# Side-chain replacements in a minibinder against a nuclear transport factor 2 family protein

The target is a nuclear transport factor 2 family protein from Bacteroidota.

Target sequence: MNTTVEQILMHHLIAFGDNNLDEILKDYTPESVIMTPNGTVKGLTEIQGFFEDFFEAIPTGSAFSMQQKIIEGNVAYIAWASKSNSVEIPMGTDTFVFEGDKIQYHTVADYRL

Starting binder sequence: QNFTPKEERFIRYIFEYFGPVAREAKEKSRDELIRFLNAFRRIAEEFKGEDERYSLALKRVRELLVEEFLN

Predicted complex (target, then binder):
């Protein structure tokens, strides 16, 4: 068990499942970058907006299924599915690159039906 | 369940991280605290098939949060 990467990843996933933006943002720094098919999101203010949009699509109580988790050193990968009243996401993926106890780089993509 | 020292540090870390979150939820309402604890359970269950020790450790964290804040 990689306690540092596992600890931060689990904190992040629990905070996301609870739609707790303040706890989510604790895993990032002003230098953190989220990379998406639509471009990059850099800095805490922009990252906050990214998650607010996600919470509108997948509010608390939405169905969620973890399909894969892979940890290699300071890199974590997850694959997941989700469904809410407004959207169905049969496949989403994230990669997290950690620096210390923070997410430095984060890639994310999902396919919405 | 016997946990290794590394697993005990993981359990303590997650408990200490989410203790304040659980306290804040409890101060709002018992229903808010239960909603938060259910989010914890859902995440632990989603990881069970990949790492049984990890899932057991998270279940232990939830037990500690329930003991401290719900009971």
């Amino acid at each position: 068990m990689n306690t540092t990467v596992e600890q931060i990843l689990m904190h992040h996933l629990i905070a996301f499942g609870d739609n707790n933006l303040d706890e989510i943002l604790k895993d990032y720094t002003p230098e953190s970058v989220i990379m998406t098919p639509n471009g990059t999101v850099k800095g805490l203010t922009e990252i906050q907006g990214f998650f607010e949009d996600f919470f509108e699509a997948i509010p608390t109580g939405s169905a969620f299924s973890m399909q894969q988790k892979i940890i290699e050193g300071n890199v974590a990968y997850i694959a997941w599915a989700s469904k809410s009243n407004s959207v169905e996401i049969p496949m989403g993926t994230d990669t997290f690159v950690f620096e210390g106890d923070k997410i430095q780089y984060h890639t994310v993509a999902d396919y919405r039906l | 369940q016997n946990f290794t020292p590394k697993e005990e540090r993981f359990i303590r870390y997650i408990f200490e991280y989410f203790g304040p979150v659980a306290r804040e939820a409890k101060e709002k309402s018992r229903d808010e605290l239960i909603r938060f604890l259910n989010a914890f359970r859902r995440i632990a269950e989603e990881f069970k098939g990949e790492d049984e020790r990890y899932s057991l450790a998270l279940k232990r964290v939830r037990e500690l949060l329930v003991e401290e804040f719900l009971n």

All structures and binding outcomes here are computed predictions, and none has been measured in an experiment.

## R9H

With R9H, in the binder's first helix, predicted binding worsens relative to the starting design. Neither version has a reliable placement on the target, so contacts cannot explain the drop. The starting design remains the current lead.

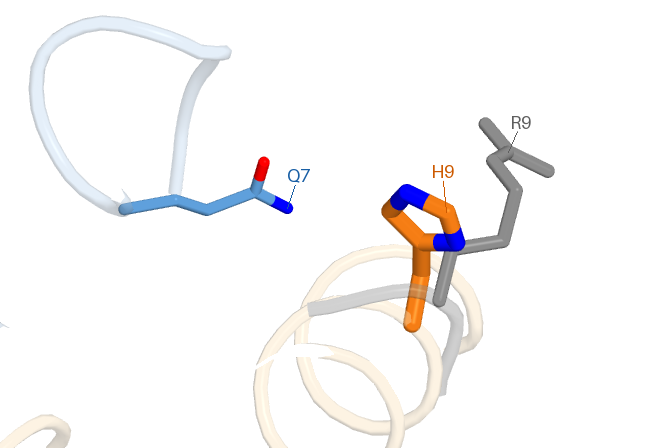
Binder replacement R9H near target Q7, with the old side chain in gray, the new one in orange and the target in blue. These views use one predicted model apiece and draw its polar contacts as dashes; only those that persist from model to model count as bonds in the text.

## R53M

Put simply, R53M is expected to make the binder stick less tightly. Methionine removes a positive charge from the third helix, but the binding arrangement is uncertain before and after, leaving the cause open. The mutant is set aside.

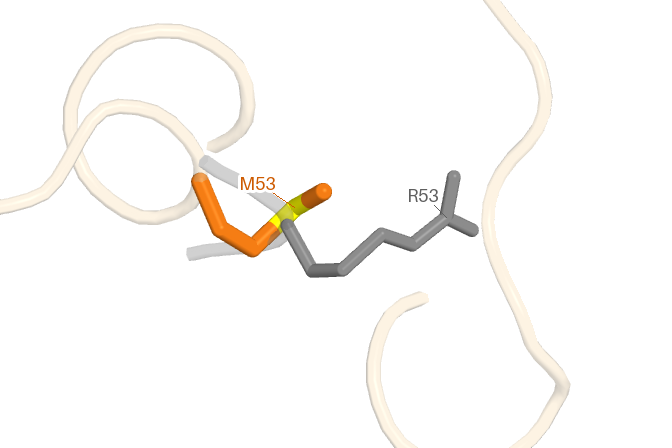
Binder replacement R53M, with no target residue near enough to draw.

## F47M

With F47M, computed binding comes out weaker than for the current lead, so F47 stays. A flexible chain replaces an aromatic ring in the second helix. Neither model docks convincingly enough to show what that costs.

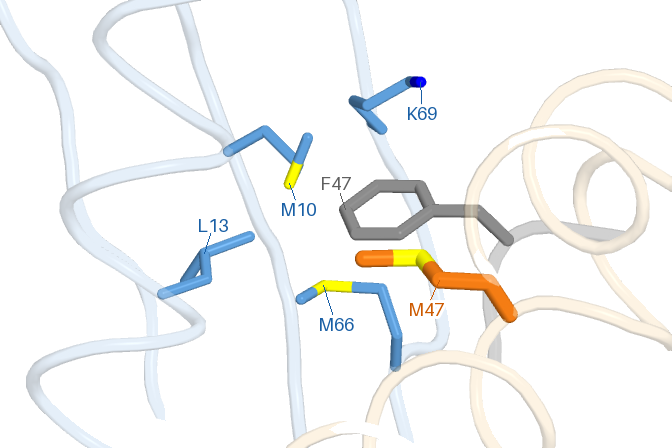
Binder replacement F47M with target M10, L13, M66 and K69.

## Y17D

Y17D sends predicted binding downward and is not kept. It trades a large aromatic side chain in the first helix for a short acidic one. The binder's position remains unsettled, so no particular contact can be blamed.

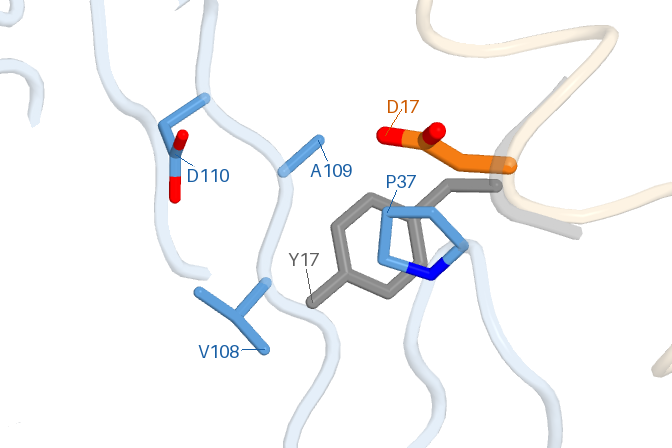
Binder replacement Y17D near target P37, V108, A109 and D110, with the old binder laid onto the new pose.

## L58Q

The verdict on L58Q is poorer predicted binding, and leucine is retained. A polar amide in the third helix may disturb nonpolar packing, although there is no dependable complex in which to check that idea.

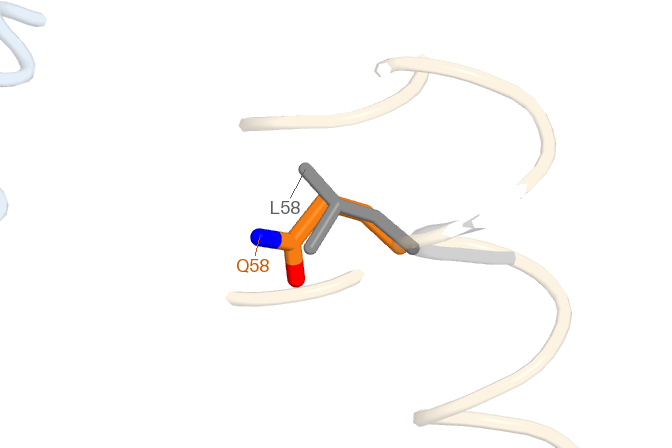
Binder replacement L58Q, with the old binder laid onto the new pose and no target residue close enough to show.

## R9Q

R9Q is expected to leave the binder sticking about as tightly as before. Arginine has no reliable contacts to compare, and glutamine only grazes target T3 and Q7. Since histidine does not help either, this position may have little to offer. The starting design is still the current lead.

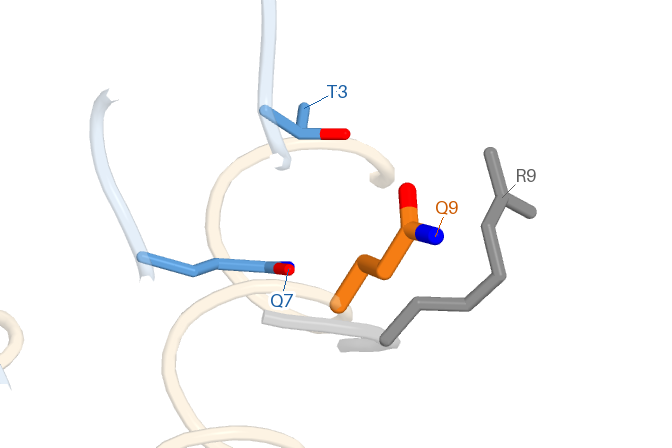
Binder replacement R9Q beside target T3 and Q7.

## E46S

With E46S, modelled binding comes out stronger than for the current lead. Where the glutamate version has no settled placement, S46 in the second helix rests against target strand residues F64 and S65. Its backbone also forms a hydrogen bond with the backbone of target M66.

That bond does not use the serine hydroxyl. A reasonable inference is that a small, uncharged side chain lets the two main chains approach each other. This mutant becomes the current lead.

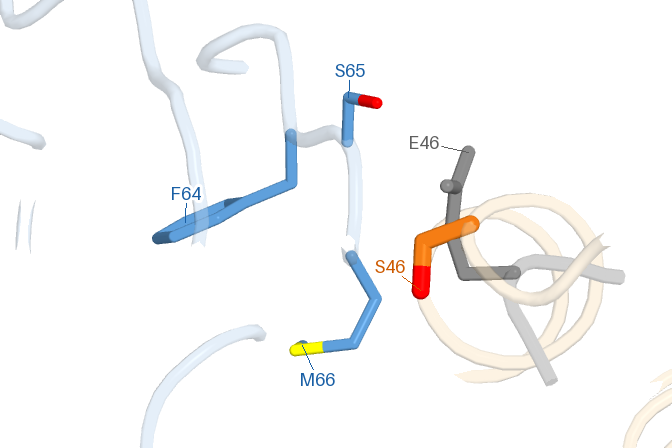
Binder replacement E46S with target F64, S65 and M66.

## E50Y

Adding E50Y moves predicted binding sharply upward. The glutamate, one helical turn beyond S46, makes no lasting contact with the target. Tyrosine lies against target strand residues Q67 and Q68, and hydrogen bonds to Q68 and the backbone of K69. A broad ring with a polar tip plausibly suits a strand that offers both packing surface and hydrogen-bond partners.

The binder also shifts. Its F18 now meets target M10, its Y13 gains a backbone hydrogen bond with target Q7, and its E24 approaches the similarly charged target E23. Binder F10, V21 and F36 lose their packing against target M10, E23 and D18, respectively. The gain may therefore reflect the whole rearrangement as well as the tyrosine's own contacts. E50Y joins E46S in the current lead.

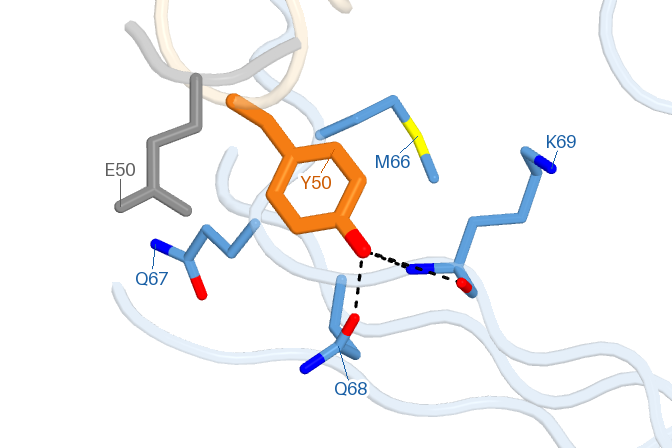
Binder replacement E50Y with target M66, Q67, Q68 and K69, the old binder being laid onto the new pose.

## E24I

Predicted binding worsens greatly with E24I. In the first helix, E24 sits near the negative charge of target E23, but it also forms a salt bridge with target K26. Isoleucine keeps no steady contact with the target.

Elsewhere, binder Y50 gains packing against target K69, while binder R42 loses its hydrogen bond to the target G17 backbone and binder F47 parts from target L13. The salt bridge and these more distant contacts seem to outweigh any relief from repulsion. E24 stays.

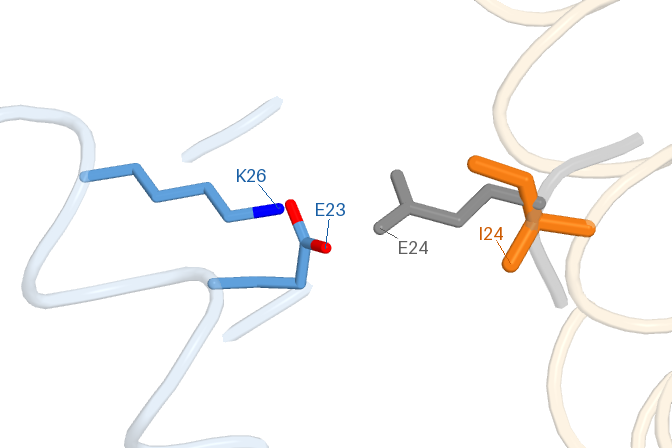
Binder replacement E24I with target E23 and K26.

## Y13E

Y13E is predicted to make the binder hold the target more tightly. In the first helix, tyrosine leans on target T4 and Q7 and has a backbone hydrogen bond with Q7, whereas glutamate merely brushes Q7.

These reduced contacts do not explain the gain. One possibility is that a charged, well-solvated side chain suits the rim of the interface better than a bulky ring. Y13E is carried forward with E46S and E50Y.

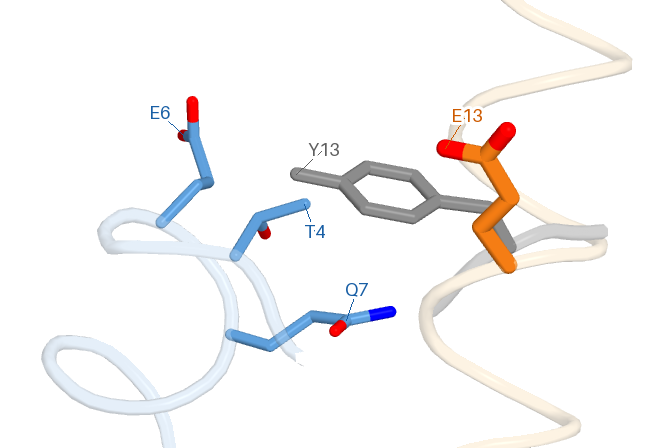
Binder replacement Y13E near target T4, E6 and Q7.

## F18R

With F18R, computed binding comes out far weaker than for the current lead. From the first helix, phenylalanine nestles against M10, H11 and I14 on a target helix. Arginine keeps only the H11 contact. Binder R42 also loses its hydrogen bond to target T60, and binder F47 loses contact with target L13.

A long, charged side chain probably cannot reproduce the phenyl ring's close fit to this largely nonpolar patch. The replacement is dropped.

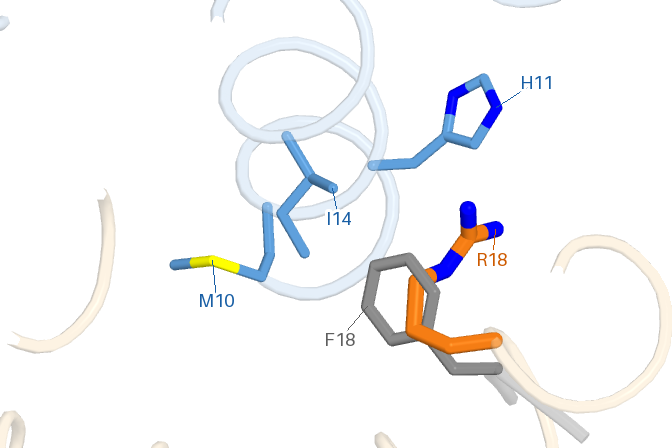
Binder replacement F18R with target M10, H11 and I14.

## I43W

I43W moves predicted binding in no clear direction. Isoleucine in the second helix contacts target L13 and I14, and tryptophan extends that reach to M10 and M66. Binder I14 also gains contact with target M10, as does binder Y50 with target M66.

In exchange, binder F47 loses target M10 and L13, and binder Y54 loses target M10. The larger ring appears to redistribute packing over a surface that its neighbors already cover. The current lead keeps I43.

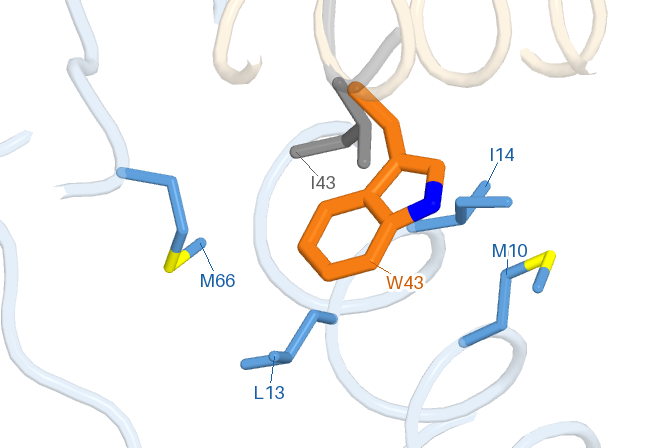
Binder replacement I43W among target M10, L13, I14 and M66.

## F18W

The verdict on F18W is a large loss of predicted binding. Tryptophan touches target M10, H11 and I14 just as phenylalanine does, so the contact partners alone do not account for the result. Taken with F18R, it suggests that size and shape matter here as well as nonpolar character. F18 is retained.

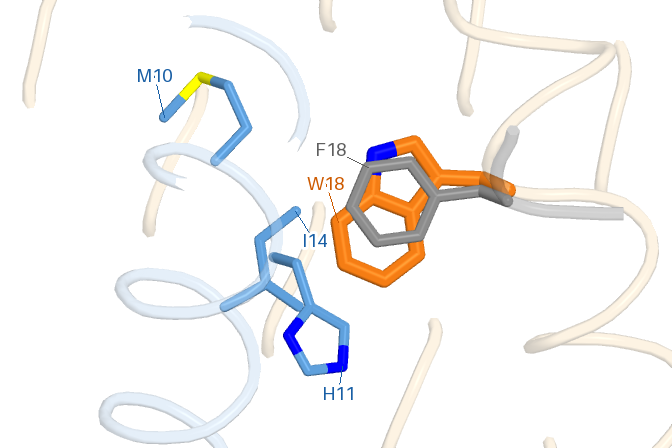
Binder replacement F18W with target M10, H11 and I14.

## R42T

R42T is expected to leave the binder's grip about the same. From the second helix, arginine hydrogen bonds to target T60 and the G17 backbone, and rests against target G61. Threonine only skims target S62 and F64, while binder A39 gains packing against target G17.

The arginine's hydrogen bonds may bring little net benefit because water competes for them, or the new packing may compensate. The current lead is unchanged.

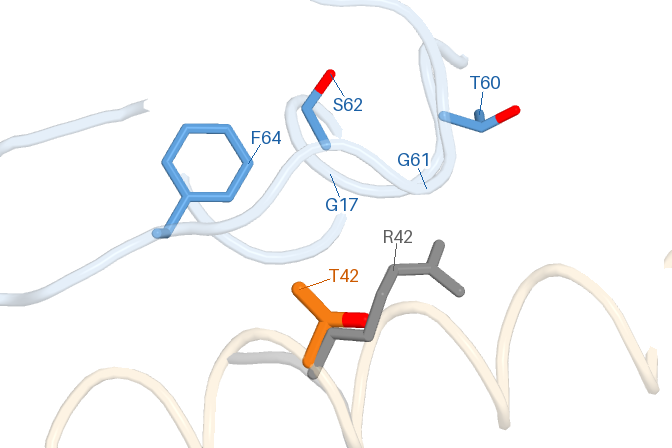
Binder replacement R42T with target G17, T60, G61, S62 and F64.

## F18Y

With F18Y, modelled binding comes out much weaker than for the current lead. Tyrosine preserves the packing against target M10, H11 and I14 and adds hydrogen bonds to the backbone of M10 and H11.

Burying the hydroxyl may cost more, through lost hydration or crowding, than those bonds repay. Arginine, tryptophan and tyrosine all add length or bulk along with a polar group, which points to a site closely matched to phenylalanine. The mutant is not kept.

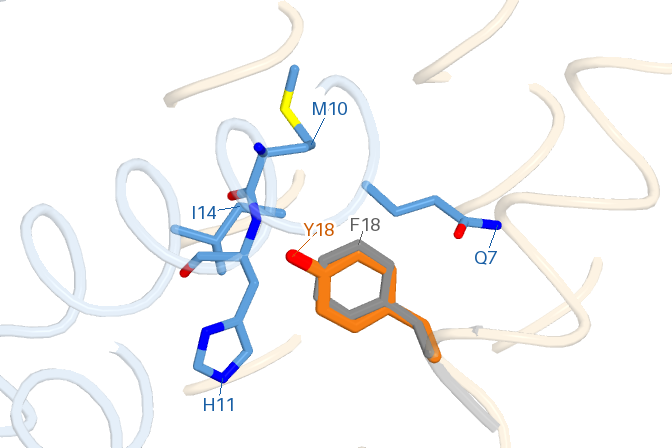
Binder replacement F18Y with target Q7, M10, H11 and I14.

## R35K

R35K leaves predicted binding roughly level. Arginine in the second helix hardly reaches target D18, whereas lysine forms a salt bridge with it and a hydrogen bond to its backbone. The cost of dehydrating and ordering a flexible side chain may cancel that attraction. R35 stays.

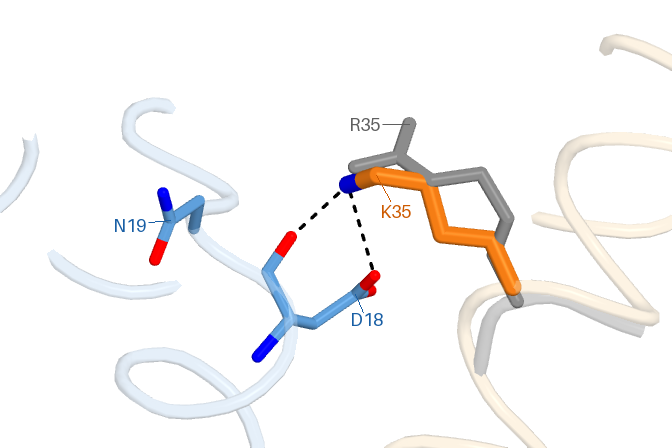
Binder replacement R35K beside target D18 and N19.

## E46S, E50Y and Y13E together

The best design in the series carries E46S, E50Y and Y13E. Its predicted binding is far better than that of the starting design, and its interface is modelled with confidence.

Final binder sequence: QNFTPKEERFIREIFEYFGPVAREAKEKSRDELIRFLNAFRRIAESFKGYDERYSLALKRVRELLVEEFLN

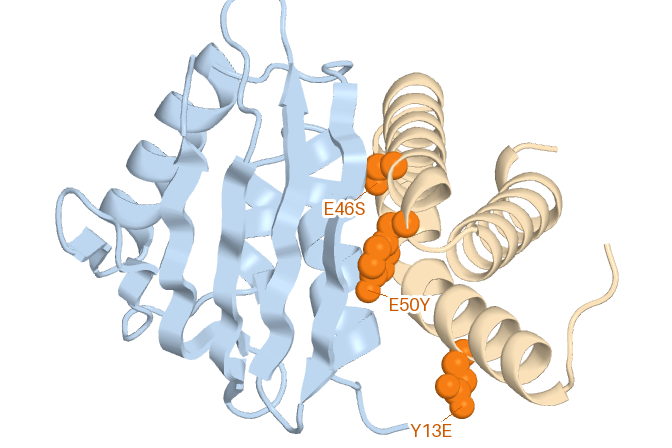
The whole final complex, with the target in pale blue, the binder in pale orange and the side chains changed by Y13E, E46S and E50Y as orange spheres.

## What this target wants from a binder

The predictions favor nonpolar coverage of the target helix around M10, L13 and I14. Binder F18, F36, F40, I43, F47, Y54 and L58 supply it, while F10 and Y17 cover target E6 and Q7 nearby. Position 18 is especially selective, with phenylalanine strongly preferred to arginine, tryptophan or tyrosine. At position 43, isoleucine is enough.

Along the target strand from F64 to K69, the models favor a small serine at binder position 46, where the backbones meet, and tyrosine at position 50 for both packing and hydrogen bonding. Glutamate is less suitable at either place. It is, however, preferred to tyrosine at binder position 13, and to isoleucine at position 24, where it pairs with target K26.

The predictions argue most strongly against enlarging binder F18 or giving up the E24 salt bridge. They are largely indifferent to lysine at position 35 or threonine at position 42, so an added or lost polar contact is a poor guide on its own. What they favor is a close nonpolar fit on the target helix, combined with packing and backbone hydrogen bonds along the neighboring strand.